Designing a minibinder for a GNAT family N-acetyltransferase

How can a small helical protein grip a surface where oily and charged side chains lie side by side? It must cover the nonpolar patches without stranding nearby charges away from water. That is the problem posed by this site on a GNAT family N-acetyltransferase from Actinomycetes. Computation supplies every structure here and every verdict on whether binding rises, falls or holds; nothing was measured.

Target sequence: MDLVVRAAREAELERIGELTAEVYESENLAGPEYVQVLRDARSRWESPGTTLLVAFDDGAEEPEDLLGTVVFAGPGSPWRDLATGDEVEFRMLATADPARGRGVGESLVRACIDRAKRAGATRLVLSTGPQHLAAHRLYDRLGFTRVPERDWRPRSDLDLVLRAYALEL

Starting binder, 87 residues: SLEREAEDFYDNRMFPLYYRYWEAVAELSAEGRDEEVAELRRRFEGLAEEIEARFMAIDFDNESDEQIRAKMADIAARIDELAAILQ

The two are predicted to dock like this:
């Protein structure tokens, strides 16, 4: 499998937003207002310290061929939600259904790890729902550890508690 | 692959149960039924964690398909027990 992970191009932003919104609406209990935030990939792309990463098959360049995406929230990013101090974060990891099982999520997370190291960050952090078994398995395999004292609630109207993970760099 | 089938089976069963659990807690909380919330949380999350741990312990690389399917059948039965907590 020849996957390419790279920064998003402007022509891809609409598809990135669509994929992210679809995944989060179905898998993360995102309400309609948050779904609109997720769909607006351009605001993230234009934000300081923020990189939208994309995965494609080698040689595939049409937006419709997008396999997955993730938001890397580096130093100075307003999209760091969990991260504090010298930490950086990734958010909004989304994989297209046909691309599941091909290592797309792992490739995207490894790219985030590489960027975090180049940024000189002390830790790369994330949070995810307890229901996302494949994500928990991936993060454990990649060396992330649970940080239960940093678990948090994304919605006041649900008893959903996101599980925090950290990777020491 | 069998690993993919097992993950899909788990997700298809567990996602709806988490959503039902969160709704049930929200309803009980809105009615001020705090002791019932605490008991439901303890029962549901305790069994859900056991189920997840059993899945995480499967060695898809070294166990036979027969062994994996037997473990998945046990997991399926425990998911039925989890669903019963929400009845």
């Amino acid at each position: 499998m020849d996957l390419v992970v790279r920064a998003a191009r402007e022509a891809e932003l609409e598809r990135i937003g669509e994929l992210t919104a679809e995944v989060y609406e179905s898998e993360n209990l995102a309400g309609p207002e948050y779904v609109q935030v997720l769909r607006d990939a351009r605001s993230r792309w234009e934000s300081p310290g923020t990189t939208l990463l994309v995965a494609f098959d080698d040689g595939a360049e049409e937006p419709e061929d997008l396999l997955g995406t993730v938001v890397f929230a580096g130093p100075g990013s307003p999209w760091r939600d969990l991260a504090t101090g010298d930490e950086v974060e990734f958010r909004m990891l989304a994989t297209a259904d046909p691309a599941r099982g091909r290592g797309v999520g792992e490739s995207l997370v490894r790219a985030c790890i590489d960027r975090a190291k180049r940024a000189g960050a002390t830790r790369l952090v994330l949070s995810t729902g307890p229901q996302h078994l494949a994500a928990h398995r991936l993060y454990d395999r990649l060396g992330f550890t649970r940080v239960p004292e940093r678990d948090w609630r994304p919605r006041s109207d649900l008893d959903l508690v996101l599980r925090a993970y950290a990777l020491e760099l | 692959s069998l690993e993919r089938e097992a993950e899909d089976f788990y997700d298809n069963r567990m996602f709806p149960l988490y959503y039902r659990y969160w709704e049930a807690v929200a309803e009980l909380s809105a009615e001020g039924r705090d002791e019932e919330v605490a008991e439901l949380r303890r029962r549901f999350e305790g069994l859900a964690e056991e189920i997840e741990a059993r899945f995480m312990a499967i060695d898809f690389d070294n166990e036979s398909d027969e062994q994996i399917r037997a473990k998945m059948a046990d997991i399926a039965a425990r998911i039925d027990e989890l669903a019963a907590i929400l009845q």

Each step makes one or more changes to the best binder so far, called the incumbent.

1. Problem: What follows from changing phenylalanine 15 to isoleucine in the first helix? Solution: The variant scores far above the start and becomes the incumbent. Isoleucine keeps the ring's contacts with target Gln131 and His132 but gives up Glu27. Binder Glu7 now reaches target Ala134, and binder Asp11 hydrogen-bonds to the backbone of target Leu133. The smaller side chain may let the helix settle closer.

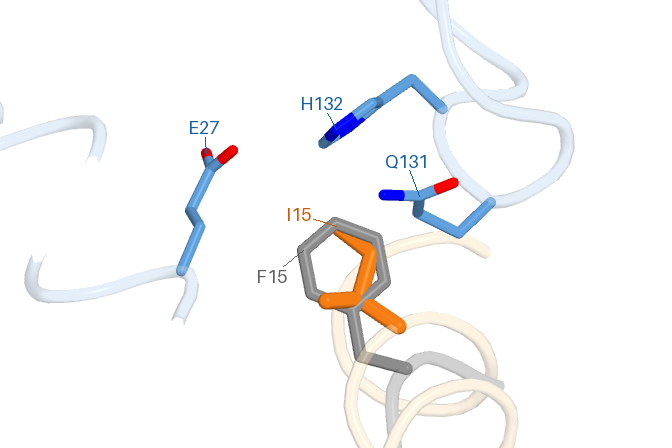
Phenylalanine 15 to isoleucine beside target Glu27, Gln131 and His132, with the old side chain gray, the new orange and target residues blue. The close-ups each come from a single predicted structure, whose polar contacts are dashed; the discussion ignores those that don't recur across predictions.

2. Problem: How does glutamate 7 to aspartate fare in the same helix? Solution: It ranks far worse and is dropped. The shorter acid keeps the salt bridge to target Arg137 but stops packing against it, and binder Asp11 loses its hold on target Leu133. Preserving a charge need not preserve the surrounding fit.

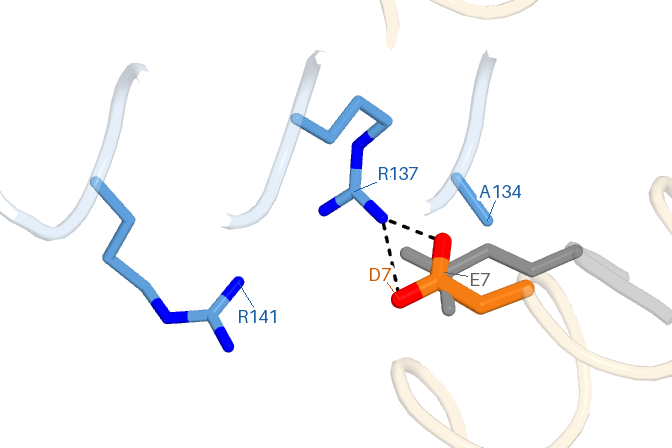
Glutamate 7 to aspartate, with target Ala134, Arg137 and Arg141.

3. Problem: What about glutamate 7 to arginine with valine 25 to alanine? Solution: The modelled interface deteriorates sharply, so the incumbent stays. The binder sits differently, with Arg7 only grazing target Ser26 and Asn28, and Ala25 missing valine's contact with target Asp159. Repulsion from target Arg137 is a plausible cause, though not an isolated one.

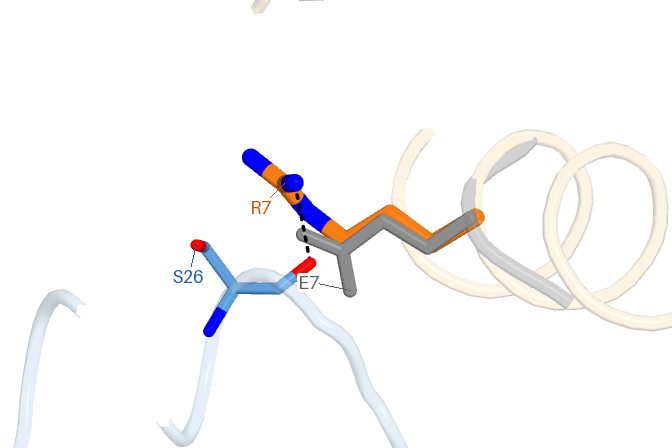
Glutamate 7 to arginine near target Ser26, with the old binder overlaid on the new pose.

4. Problem: What comes of glutamate 3 to aspartate, glutamate 7 to glutamine, aspartate 11 to glycine and glutamate 52 to lysine? Solution: This is a much poorer predicted binder and is discarded. The original acids paired with target Arg137 and Arg163 or bonded to the backbone of Leu133 and Ala134. In the altered pose, none of their replacements holds a lasting contact.

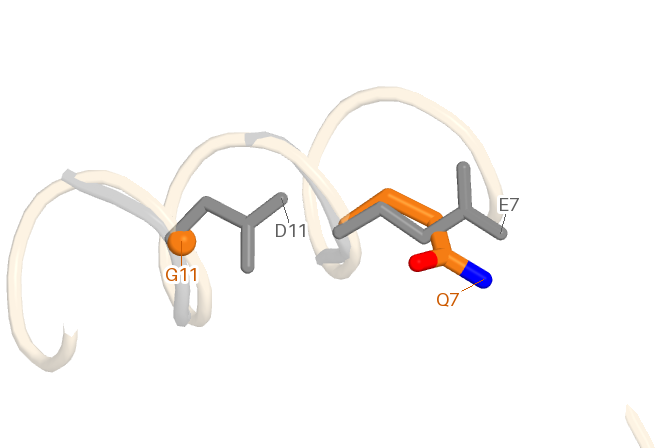
Aspartate 11 to glycine and glutamate 7 to glutamine, with the old binder overlaid on the new pose and no target residue near enough to draw.

5. Problem: What does phenylalanine 55 to leucine do in the second helix? Solution: It scores far below the incumbent and is set aside. Leucine touches target Leu133 but no longer Arg137. The binder shifts, and its Tyr19 leaves target Glu27 and Leu29. A flat ring probably supports the arginine in a way leucine cannot.

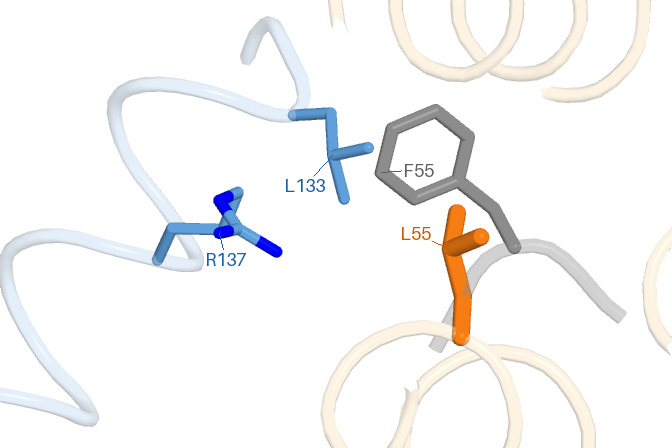
Phenylalanine 55 to leucine, with target Leu133 and Arg137.

6. Problem: Where do aspartate 11 to proline and arginine 41 to lysine lead? Solution: The pair ranks far worse and is not kept. No reliable placement emerges, so new contacts cannot be read. Proline could bend the first helix and cannot make aspartate's hydrogen bonds, while lysine retains the charge that paired with target Asp159.

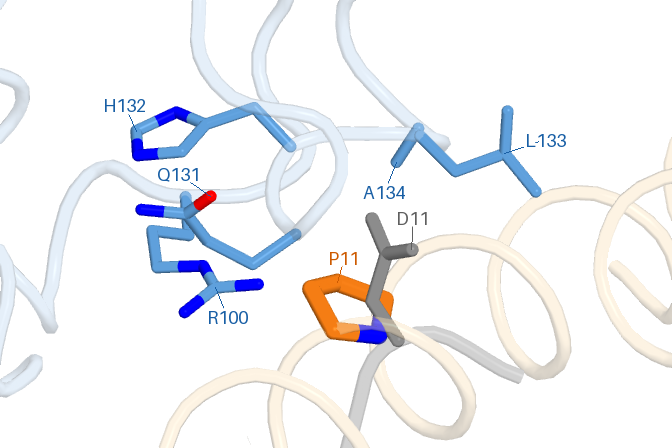
Aspartate 11 to proline, with target Arg100 and Gln131 through Ala134.

7. Problem: How do glutamate 3 to lysine and glutamate 23 to aspartate compare, both in the first helix? Solution: They score far below the incumbent, which remains. The binding position becomes uncertain. Glu23 only brushed target Asn28, whereas Glu3 paired with target Arg137, making the charge reversal the likelier cause.

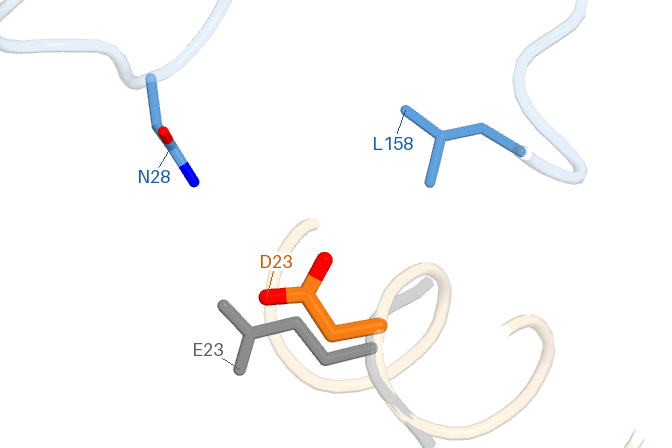
Glutamate 23 to aspartate near target Asn28 and Leu158, with the variant overlaid on the earlier pose.

8. Problem: What results from aspartate 11 to glutamate, arginine 41 to leucine, phenylalanine 55 to alanine and methionine 56 to glutamine? Solution: The variant is a far poorer predicted binder and is dropped. It finds no dependable pose. The changes disturb backbone hydrogen bonds, the bridge to target Asp159 and the packing on target Leu133 and Arg137 all at once, so blame cannot be assigned.

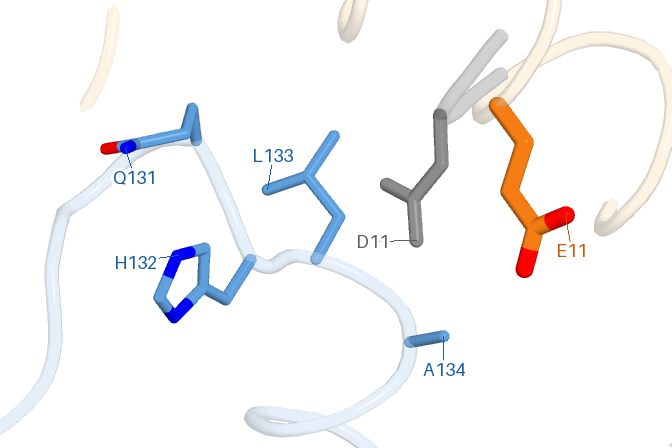
Aspartate 11 to glutamate, with target Gln131 through Ala134.

9. Problem: What happens with asparagine 12 to aspartate and tyrosine 19 to lysine in the first helix? Solution: The modelled interface improves, and both carry forward. Position 12, previously without a partner, forms a salt bridge with target Arg100. Lys19 trades tyrosine's backbone hydrogen bond at target Glu27 for one at Glu25, keeping contact with Asn28 but not Leu29. Either change could account for the gain.

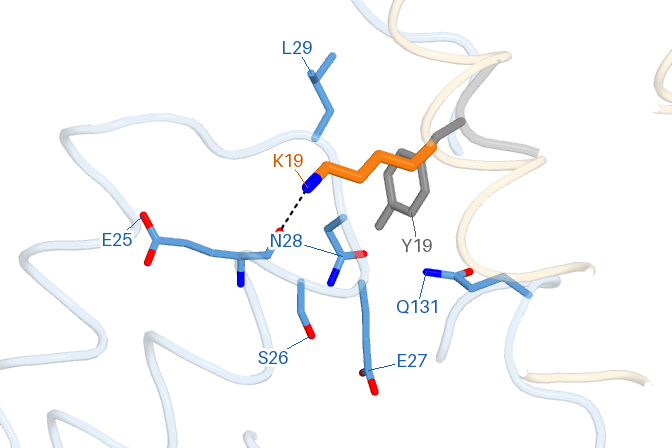
Tyrosine 19 to lysine, with target Glu25 through Leu29 and Gln131.

10. Problem: How does glutamate 7 to aspartate fare alongside tyrosine 10 to serine? Solution: The pair ranks better and gives the next incumbent. Asp7 keeps the bridge to target Arg137, while binder Glu3 takes over the one to Arg141. Ser10 still touches target Leu133. Since Asp7 ranked far worse in step 2, context evidently matters: perhaps the small serine makes room, or the changes from step 9 help.

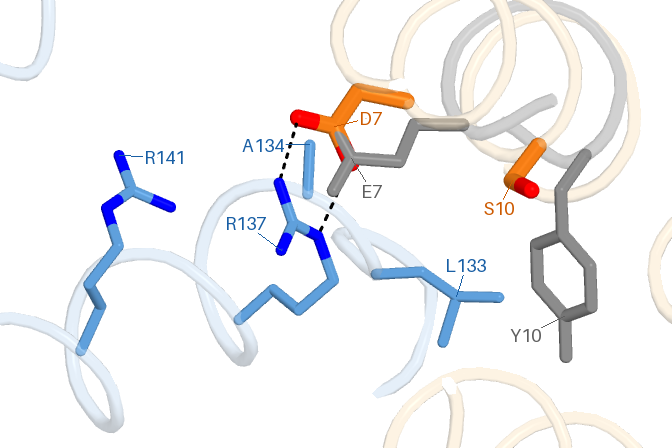
Glutamate 7 to aspartate and tyrosine 10 to serine, with target Leu133, Ala134, Arg137 and Arg141.

11. Problem: What is the effect of arginine 4 to methionine with phenylalanine 55 to histidine? Solution: The design scores below the incumbent and is discarded. Methionine touches target Gly101 but lacks arginine's hydrogen bond to its backbone. The more polar histidine ring still meets target Leu133 and Arg137, yet binder Trp22 loses target Leu29 and Gln131.

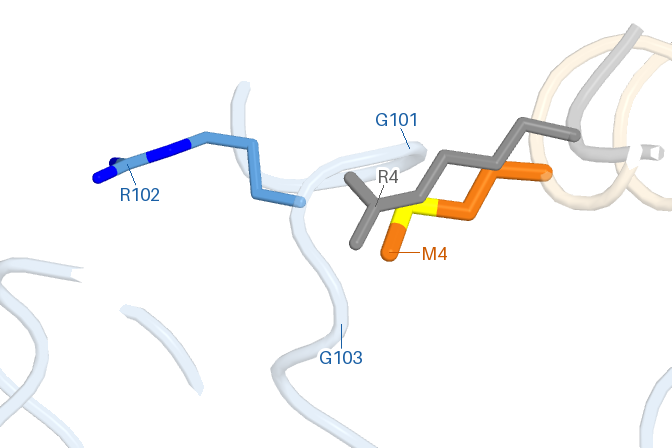
Arginine 4 to methionine, with target Gly101, Arg102 and Gly103.

12. Problem: What about methionine 14 to arginine in the first helix and phenylalanine 60 to aspartate in a loop? Solution: The result ranks far worse, leaving the incumbent in place. Arg14 stays against target Leu133 and adds hydrogen bonds to the backbone of Pro130 and Gln131. Asp60 loses the ring's contact with target Arg137, despite its complementary charge. The new bonds apparently do not repay the lost packing.

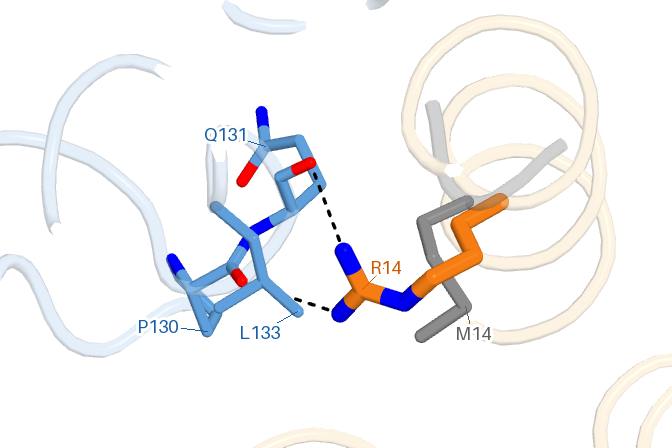
Methionine 14 to arginine, with target Pro130, Gln131 and Leu133.

13. Problem: What follows from aspartate 7 to glutamate with glutamate 52 to phenylalanine? Solution: The ranking is about level, and the incumbent is retained. Glu7 switches its bridge from target Arg137 to Arg141. Phe52 rests on target His136, leaving Leu133 and Arg163, while binder Glu49 picks up that arginine. These exchanges may roughly cancel.

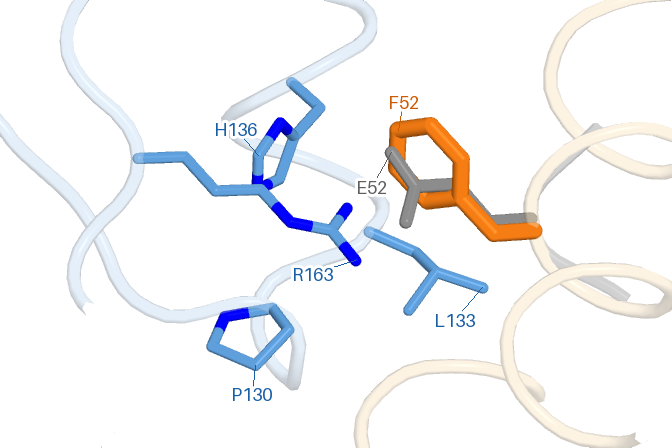
Glutamate 52 to phenylalanine, with target Pro130, Leu133, His136 and Arg163.

14. Problem: How do glutamate 52 to asparagine and phenylalanine 60 to isoleucine perform? Solution: The modelled interface deteriorates, and neither is kept. Asn52 touches target Leu133 but cannot form the salt bridge to Arg163, and this time no other acid steps in. Ile60 only skims target Arg137, where the ring had packed.

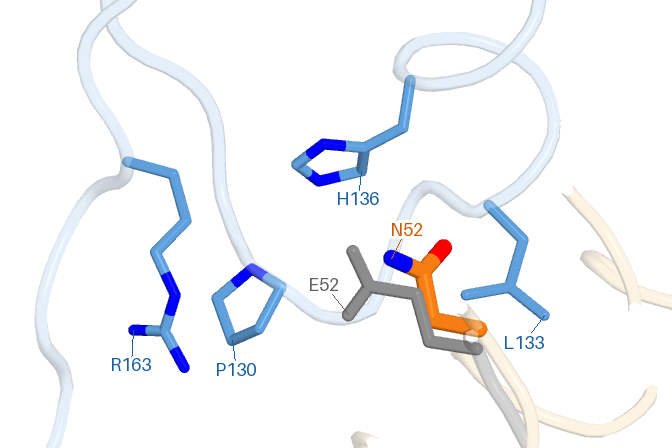
Glutamate 52 to asparagine, with target Pro130, Leu133, His136 and Arg163.

15. Problem: What comes of glutamate 23 to isoleucine, serine 29 to lysine, glutamate 31 to alanine and glutamate 49 to aspartate? Solution: This is a better predicted binder, and all four carry forward. Lys29, late in the first helix, gains a bridge to target Asp159 despite lying near the positive Arg153. Asp49, in the second helix, turns a glancing contact with target Arg163 into a salt bridge. Ile23 and Ala31 have no steady partners, so the bridges are the likelier explanation.

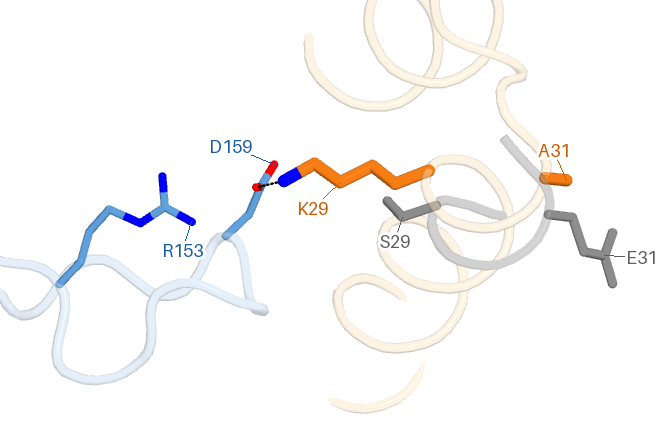
Serine 29 to lysine and glutamate 31 to alanine, with target Arg153 and Asp159.

16. Problem: Where do aspartate 11 to valine, aspartate 12 to serine, lysine 29 to arginine and phenylalanine 60 to alanine lead? Solution: The variant scores far below the incumbent and is dropped. Val11 touches target Arg100 in place of bonding to the backbone of Leu133 and Ala134. Ser12 loses the Arg100 bridge, and Ala60 hardly reaches target Arg137. Only Arg29 preserves its predecessor's role, pairing with target Asp159.

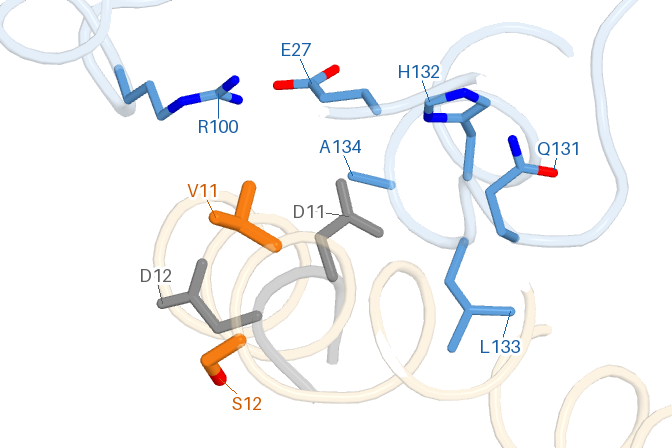
Aspartate 11 to valine and aspartate 12 to serine, with target Glu27, Arg100 and Gln131 through Ala134.

17. Problem: What do arginine 41 to leucine and phenylalanine 55 to tyrosine do in the second helix? Solution: They rank worse, and the incumbent stands. Tyrosine keeps the packing on target Leu133 and Arg137, but leucine gives up the bridge to target Asp159, which binder Trp22 also stops touching. The lost charge may matter more than the added hydroxyl.

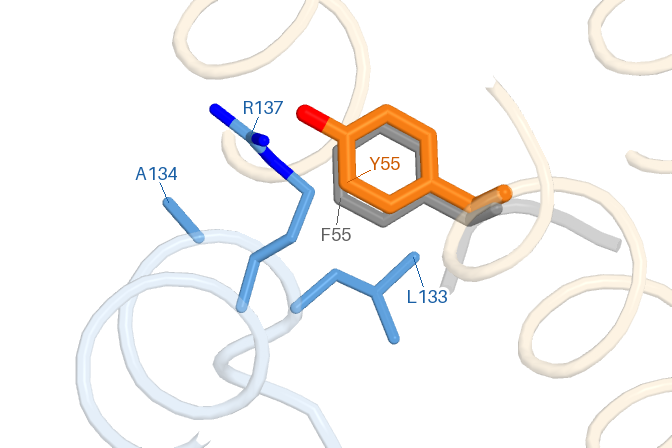
Phenylalanine 55 to tyrosine, with target Leu133, Ala134 and Arg137.

The best design is that of step 15, which also carries the changes from steps 1, 9 and 10. It ranks far better than the start, and its interface is predicted with confidence.

Final binder: SLEREADDFSDDRMIPLYKRYWIAVAELKAAGRDEEVAELRRRFEGLADEIEARFMAIDFDNESDEQIRAKMADIAARIDELAAILQ

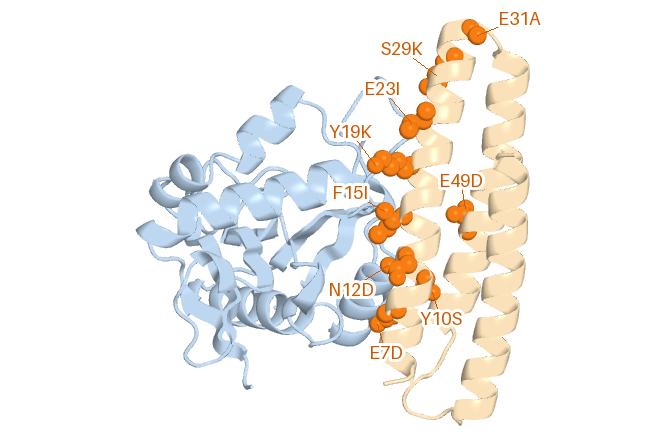
The final complex, with the target pale blue, the binder pale orange and side chains that differ from the start as orange spheres.

What does this target want? The predictions favor binder acids facing its arginines: positions 3 and 7 at Arg137 and Arg141, 8 and 12 at Arg100, and 49 and 52 at Arg163. Binder Lys29 and Arg41 complement target Asp159, while binder Arg4, Asp11 and Lys19 hydrogen-bond to the target's backbone. Many of these preferences are inferred from combined changes.

For packing, the clearest evidence favors isoleucine over phenylalanine at binder position 15, and phenylalanine over leucine at 55. Binder Met14, Met56 and Phe60 help cover target Leu133 and Arg137. Binder Tyr18 and Trp22, never varied, lie against target Pro130 and Gln131.

The predictions discourage positive charge at binder positions 3 and 7, replacing Asp11, removing the rings at 55 and 60, and leaving target Arg163 without an acid. They favor choosing the length of the acid at position 7 together with its neighbors.